Q: The target is an archaeal DUF473 domain-containing protein.

Target sequence: MRYVVLSGISQQVLKSLETNKVKTIEIRSPHNFLSALETNVGDVIFLTSTSLEDVRPGTTGIIAKINEKQISMHRMVQRTEDFYEEAEVQMARLQLQMKGHARVRRAECCAIGEATVVDADEMKFFEGR

Starting minibinder: SIERDIESFKAKILYFYRKYKKAIKEGKSKEVVEFLFRLLKANQKSLRLYVTQPEARKYWEFF

In silico complex, binder last:
Amino acid sequence: MRYVVLSGISQQVLKSLETNKVKTIEIRSPHNFLSALETNVGDVIFLTSTSLEDVRPGTTGIIAKINEKQISMHRMVQRTEDFYEEAEVQMARLQLQMKGHARVRRAECCAIGEATVVDADEMKFFEGR
Amino acid sequence: SIERDIESFKAKILYFYRKYKKAIKEGKSKEVVEFLFRLLKANQKSLRLYVTQPEARKYWEFF
């Protein structure tokens, strides 16, 4: 199954999603935000704690459905010896519904500046894999 | 990597530019058009900051 990837997701967040079945996360790194932009409500996506550059066949993660997607902006003040202007940081807020576990079968060639996609197989976590 | 994230910012700028132009063509409300323009301009400023101010990169280091 082909999935858009969100990479580098903390283990704590992944465990919370697994336990609670529904969790809202906020994505702000440019590469994950770009991948999130390419998703729609109802899509199933692949989340892993593995960094993007290290995703390969055998990488495990969680598959989750996007229930809600919202773009927001936050104002950040950059302060140094000289006062600099504010930055507006965009975040993608995703409400995710746990769907299961998956393992990457084939890492697709990920062009720089495009959403990351993998081909992964759904796993039954409790069936002795 | 910094290089990947710079290209990701450029891709975001193009994404919001296309959305902005499409909203104008489709006659979307003034509020929608202005919001998309603000998102576009915010990404342009963010790219400049990311490239020129290494200390600001921490704002984008989370997932």
């Amino acid at each position: 199954m082909r999935y858009v990837v969100l990479s580098g997701i903390s283990q704590q967040v992944l465990k919370s999603l697994e336990t609670n079945k529904v969790k809202t996360i906020e994505i702000r790194s440019p590469h994950n935000f770009l991948s999130a932009l390419e998703t729609n409500v109802g899509d199933v996506i692949f989340l892993t704690s593995t960094s993007l550059e290290d995703v390969r066949p055998g990488t495990t993660g969680i598959i989750a459905k996007i229930n809600e997607k919202q773009i927001s902006m936050h104002r950040m003040v950059q302060r140094t010896e000289d006062f600099y202007e504010e930055a507006e940081v965009q975040m993608a807020r995703l409400q995710l519904q746990m769907k299961g576990h998956a393992r990457v079968r084939r890492a697709e060639c990920c062009a720089i500046g495009e959403a990351t996609v993998v081909d992964a197989d759904e796993m039954k976590f409790f069936e002795g894999r | 990597s910094i290089e990947r994230d710079i290209e990701s910012f450029k891709a975001k700028i193009l994404y919001f530019y296309r959305k902005y132009k499409k909203a104008i063509k489709e006659g979307k409300s003034k509020e929608v058009v202005e919001f998309l323009f603000r998102l576009l301009k915010a990404n342009q400023k963010s790219l400049r900051l990311y490239v020129t101010q290494p200390e600001a990169r921490k704002y984008w280091e989370f997932f």

A: The effects on binding described here are plausible, but structures and outcomes alike are computed, not measured.

Q: What does F9L do to the binder?

A: It is strongly disfavored by the calculation. F9, in helix 1, rests against target P30. The leucine design cannot be placed reliably, so its contacts offer no explanation.

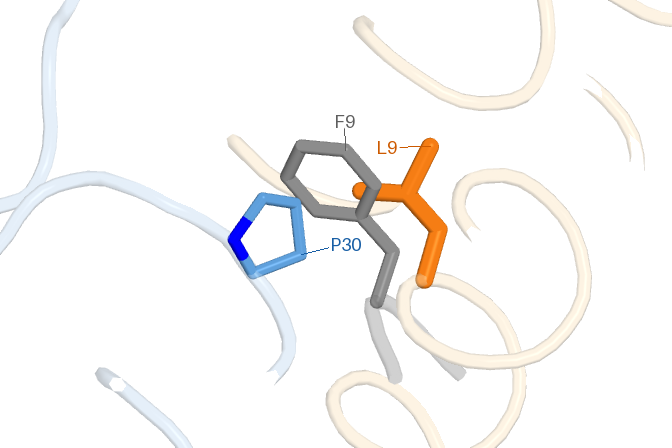
F9L beside target P30, with the old side chain gray, the new one orange and target residues blue. In every panel, a dashed line is a polar contact in that particular model; only those that persist from model to model count as bonds in the text.

Q: What about K45N, in helix 2?

A: This design is expected to be a much stronger binder and becomes the running best. K45 hydrogen-bonds to the backbone of target E86, whereas N45 has no steady partner. Meanwhile, binder R4 gains contact with target I112, and binder K12 with target P30 and L34. The benefit may be indirect, through better seating of helix 1.

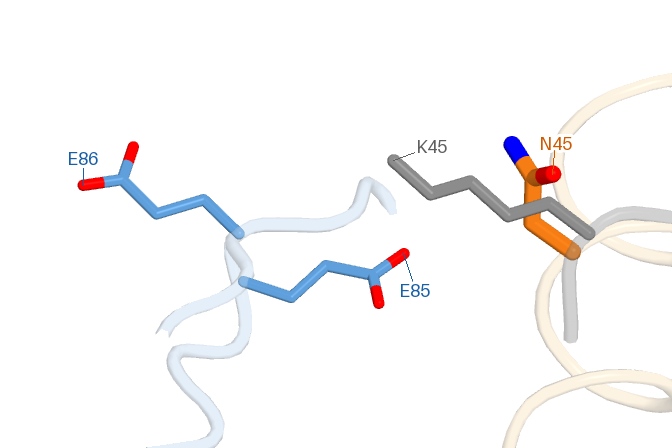
K45N near target E85 and E86.

Q: And F9L with K45N in place?

A: It is predicted to destabilize the complex, so F9 stays. Leucine still touches target P30, but binder R4 loses target C110 and I112. The larger aromatic ring may help position helix 1.

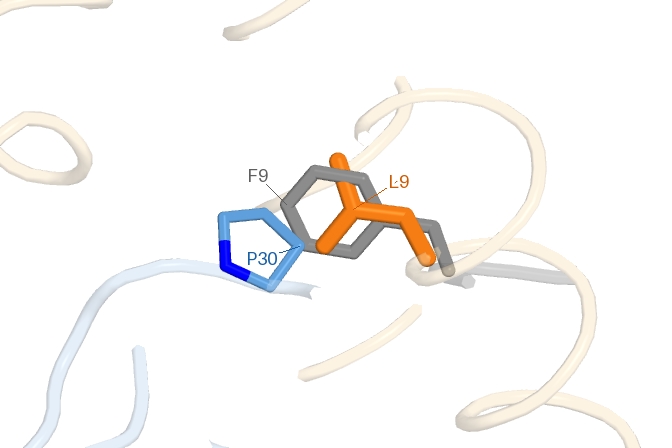
F9L next to target P30.

Q: How does F35H/F63T fare?

A: It is predicted to be very damaging. Binder F35, in helix 2, lies against target M73, and the terminal F63 against target I9, V13 and I27. Both replacements are more polar, which may suit these hydrophobic partners poorly, but no dependable structure emerges and neither change is isolated.

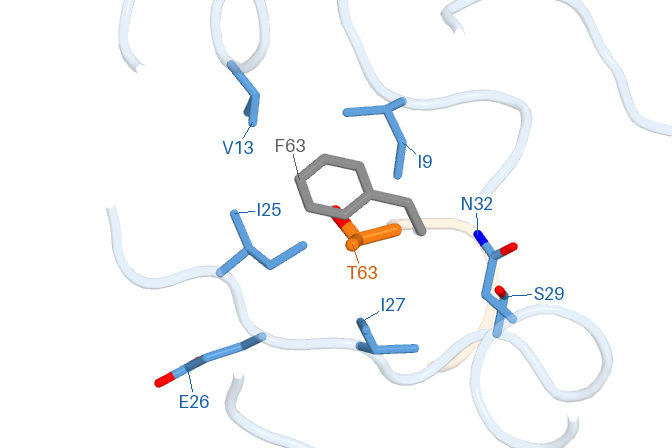
F63T among target I9, V13 and I27.

Q: What happens with D5Y/Y59V?

A: A much weaker binder is expected. In helix 1, Y5 touches target P30 and H31 but lacks aspartate's hydrogen bond to H31. In helix 3, V59 still meets target V89 but loses tyrosine's packing against target R28 and M76. Its shorter reach is a possible cause.

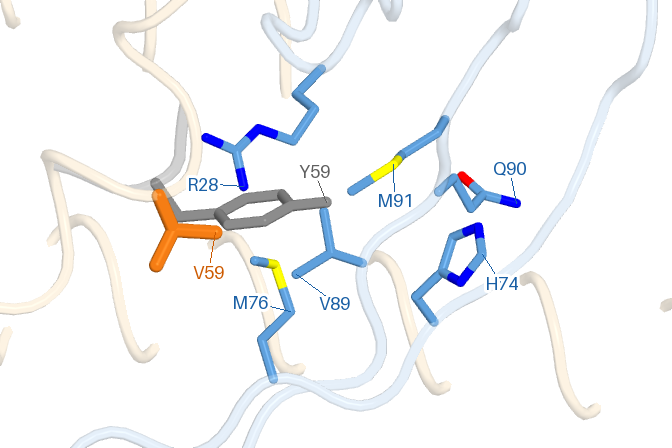
Y59V with target R28, M76 and V89.

Q: And S8Q/E55Y?

A: The calculation strongly disfavors it. Binder S8 sits against target P30 and H31. Glutamine extends to target L34, I112 and G113, while binder S1, R4 and D5 lose contacts, suggesting that the longer side chain displaces helix 1. Position 55, in helix 3, only grazes the target either way.

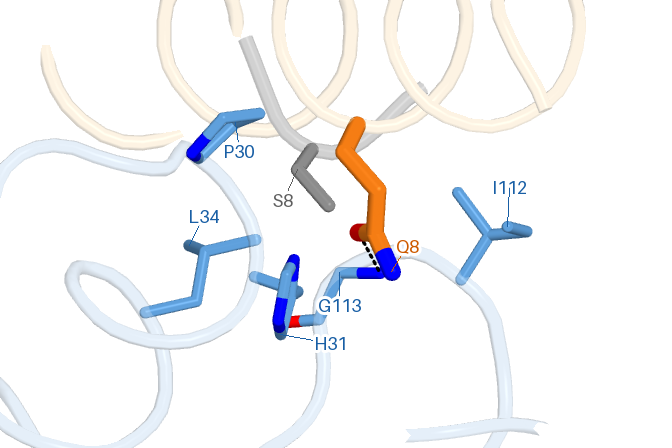
S8Q amid target P30, L34, I112 and G113.

Q: What does S1H do at the binder's N-terminus?

A: It is predicted to destabilize the complex greatly. S1 hydrogen-bonds to target E53 through its backbone, which histidine could also do in principle. With no reliable placement for this design, the cause is unclear.

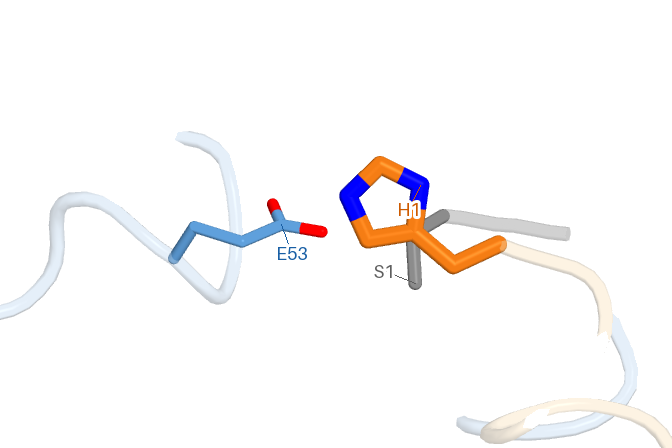
S1H beside target E53.

Q: How about S8W/F63L?

A: The pair is predicted to be highly damaging. W8 spreads from target P30 and H31 to L34, L52, I112 and G113, but binder S1 and R4 lose contacts, as with glutamine here. L63 keeps target I9 while exchanging V13 and I27 for I25 and E26. Crowding at position 8 is plausible, though unproven.

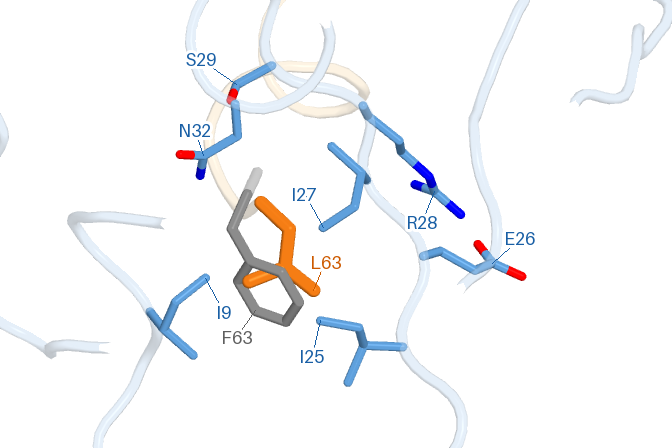
F63L with target I9, I25 and E26.

Q: What comes of S1E/F62W?

A: This is expected to be a far weaker binder. E1 puts a negative charge near target E53, where serine had a backbone hydrogen bond, so repulsion may contribute. In the binder's tail, W62 leans on target R28 and loses F62's backbone bond to target S29.

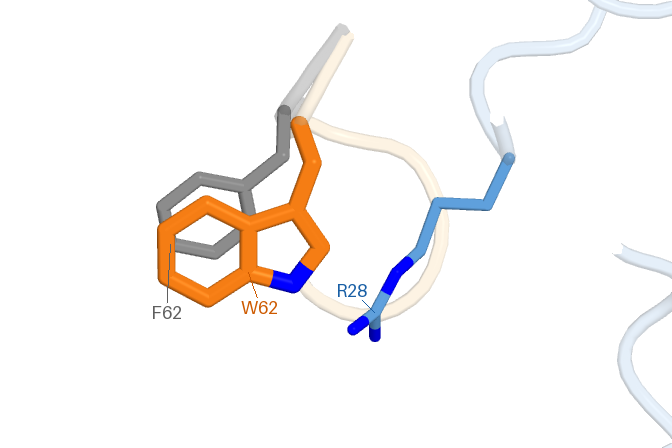
F62W beside target R28.

Q: And Y15E/A42S?

A: It is heavily disfavored by the calculation, with no trustworthy bound structure. Y15, in helix 1, covers target L37, and A42, in helix 2, skims target M73 and E88. A charge beside leucine could be costly, but the serine may also contribute.

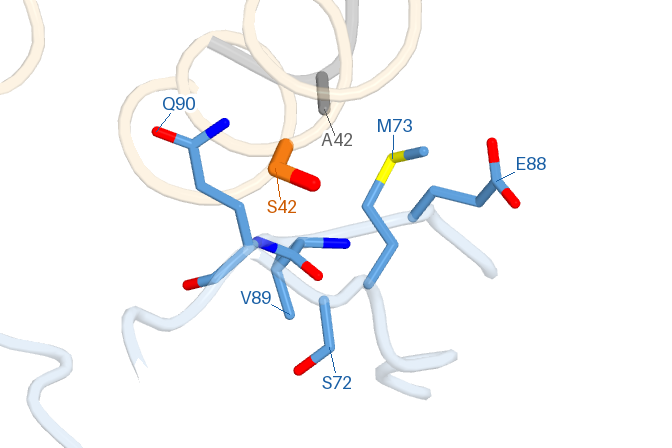
A42S laid onto the earlier design's pose, near target M73, E88 and V89.

Q: What about Q53Y/F63N?

A: It is predicted to be tolerated, leaving the running best unchanged. Binder loop position 53 moves from target F83 to Q78 and T80, and hydrogen-bonds to target E85. N63 loses target V13 and I27 but keeps I9 and hydrogen-bonds to E26, S29 and N32. Polar contacts may offset the lost packing.

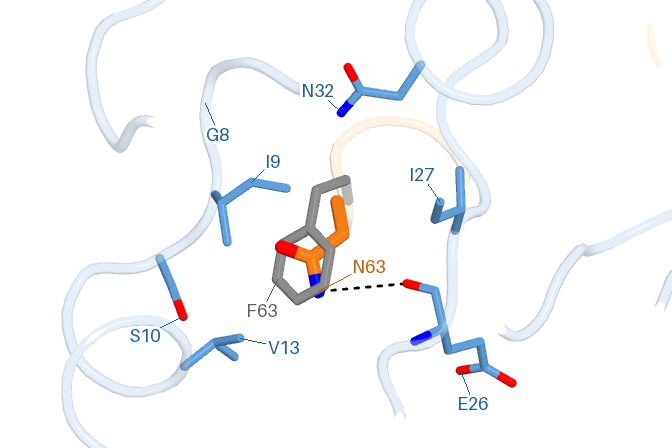
F63N among target I9, V13, E26 and N32.

Q: How does K12I/F62G fare?

A: It is predicted to stabilize the complex, and both changes join the running best. In helix 1, I12 gives up lysine's hydrogen bond to target Q90, keeps target P30, F33 and L34, and adds L37. G62 loses the backbone bond to target S29. Isoleucine seems well matched to its hydrophobic patch, although the credit belongs to the pair.

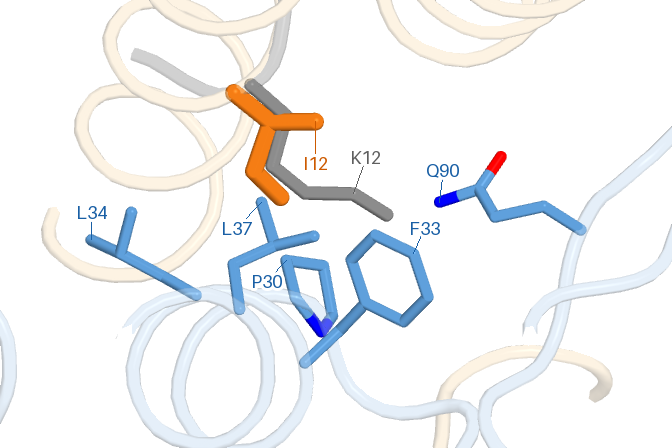
K12I with target P30, F33, L34, L37 and Q90.

Q: What happens with D5Q/Q53K?

A: A large destabilization is predicted. Q5 stays on target P30 but loses aspartate's hydrogen bonds to target H31. K53 reaches target T80, where glutamine had no steady partner. Binder R4, E7 and A11 shed contacts while Y15 gains some, so helix 1 may shift.

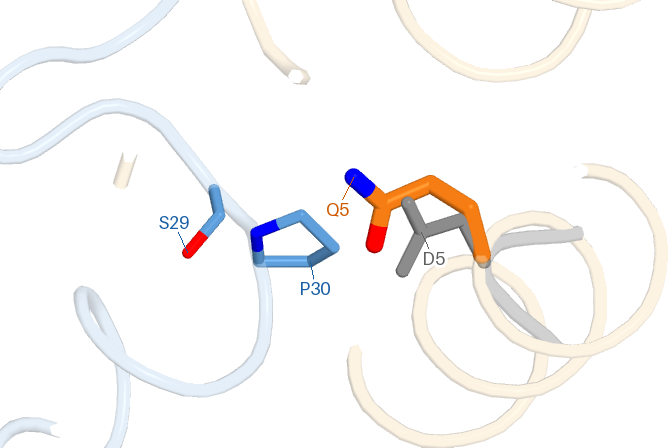
D5Q near target S29 and P30, with the old binder laid onto the new pose.

Q: And D5I alone?

A: The calculation finds it about neutral, and it is not carried forward. I5 also keeps target P30 and loses the bonds to target H31. Those bonds therefore look dispensable, and their loss alone is unlikely to explain the designs containing D5Y or D5Q.

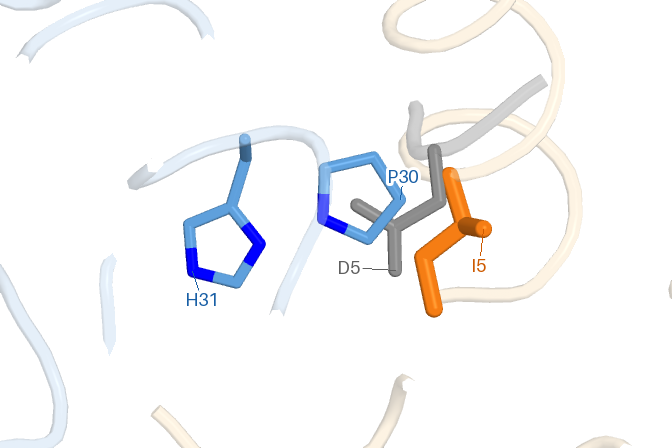
D5I beside target P30 and H31.

Q: What does W60Y/F63M do?

A: Binding is expected to be similar, so the running best stands. In helix 3, W60 rests on target P30, which tyrosine only brushes. M63 preserves contact with target I9 and V13 and adds backbone bonds to target S29 and N32, perhaps compensating.

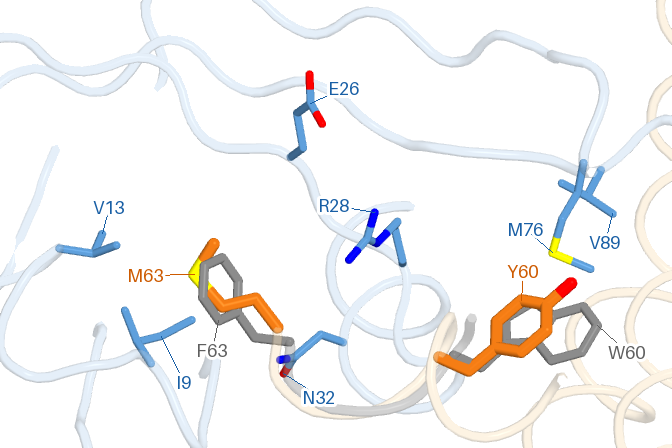
W60Y/F63M with target I9, V13, R28, M76 and V89.

Q: How about L49K, in helix 2?

A: It is predicted to be tolerated but is not kept. Leucine touches target E85, whereas lysine lies against target A87 without forming a salt bridge. This position does not appear to depend on leucine.

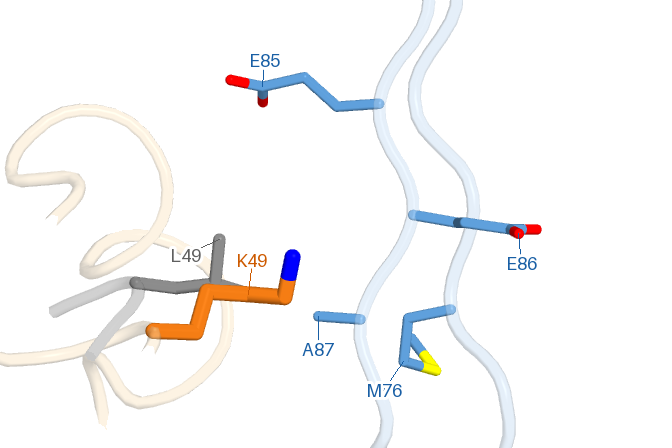
L49K near target E85 and A87.

Q: And N43L/Y59D?

A: That is predicted to be severely damaging. In helix 2, L43 replaces a hydrogen bond to target Q90 with simple packing. D59 retains target M76 but loses R28 and V89. As with Y59V, removing the ring may matter, though again a second change clouds the comparison.

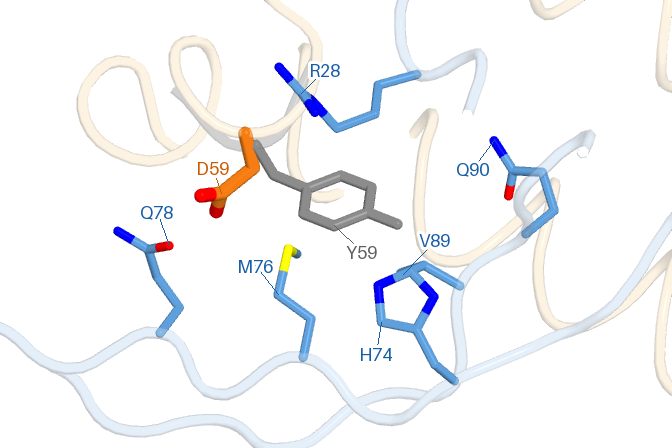
Y59D among target R28, M76 and V89.

Q: What comes of K58H, in helix 3?

A: The calculation shows no real difference, and K58 stays. Lysine only skims target Q78 and histidine has no lasting contact, so little seems to be at stake.

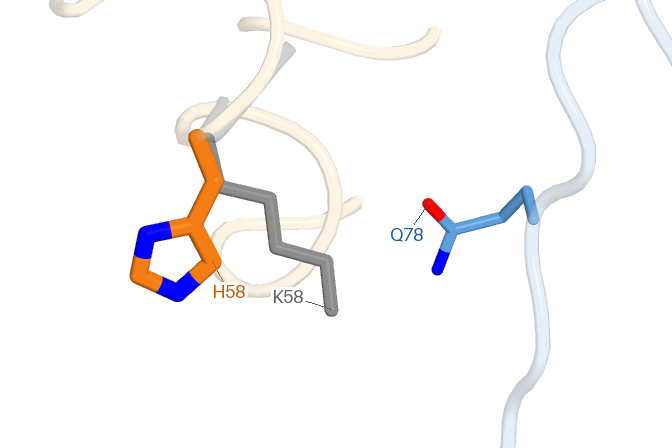
K58H near target Q78.

Q: What about N43S/F63Y?

A: It is predicted to be advantageous and becomes the running best. S43 gives up the hydrogen bond to target Q90, while neighboring binder A42 settles against target M73, E88 and V89. Y63 keeps target I9, V13 and R28 and adds backbone bonds to target S29 and N32. Similar gains appear in neutral designs, so the contacts do not fully explain the result.

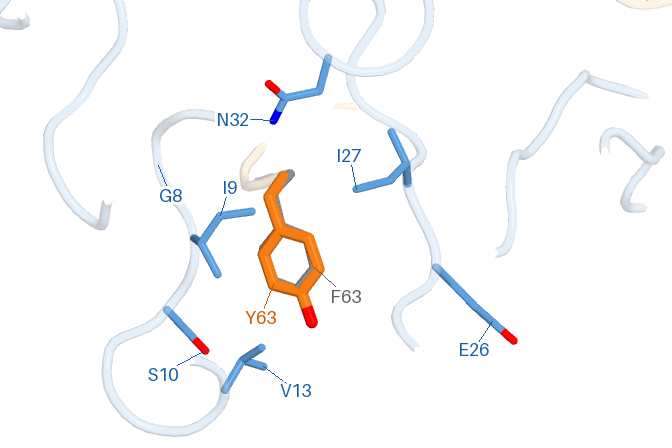
F63Y with target I9, V13 and N32.

Q: Which design is best overall?

A: The one carrying K12I/N43S/K45N/F62G/F63Y, which is expected to be a much stronger binder than the start.

Final sequence: SIERDIESFKAIILYFYRKYKKAIKEGKSKEVVEFLFRLLKASQNSLRLYVTQPEARKYWEGY

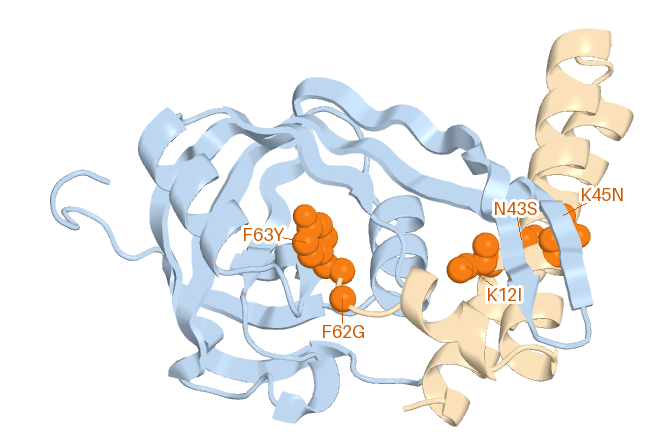
The final complex, with the target pale blue, the binder pale orange and side chains that differ from the start as orange spheres.

Q: What does this target want from a binder?

A: The predictions favor a hydrophobic face on helix 1, with binder F9, I12, Y15 and F16 covering the patch formed by target P30, F33, L34 and L37. A small residue at binder position 8 appears to help R4 stay against target L52.

In helix 2, they favor asparagine over lysine at 45. Binder F35, L39 and A42 gather around target M73, while binder R38 and R48 form salt bridges with target E88 and E85. Further along, they favor designs with aromatic Y59 across target R28, M76 and V89. The best design ends in tyrosine against target I9 and V13, with its backbone hydrogen-bonded, though methionine and asparagine there are tolerated in paired changes.

The predictions argue against F9L and S1H. Less certainly, because the changes come in pairs, they discourage bulk at binder position 8, negative charge at 1 or 15, and loss of the ring at 59.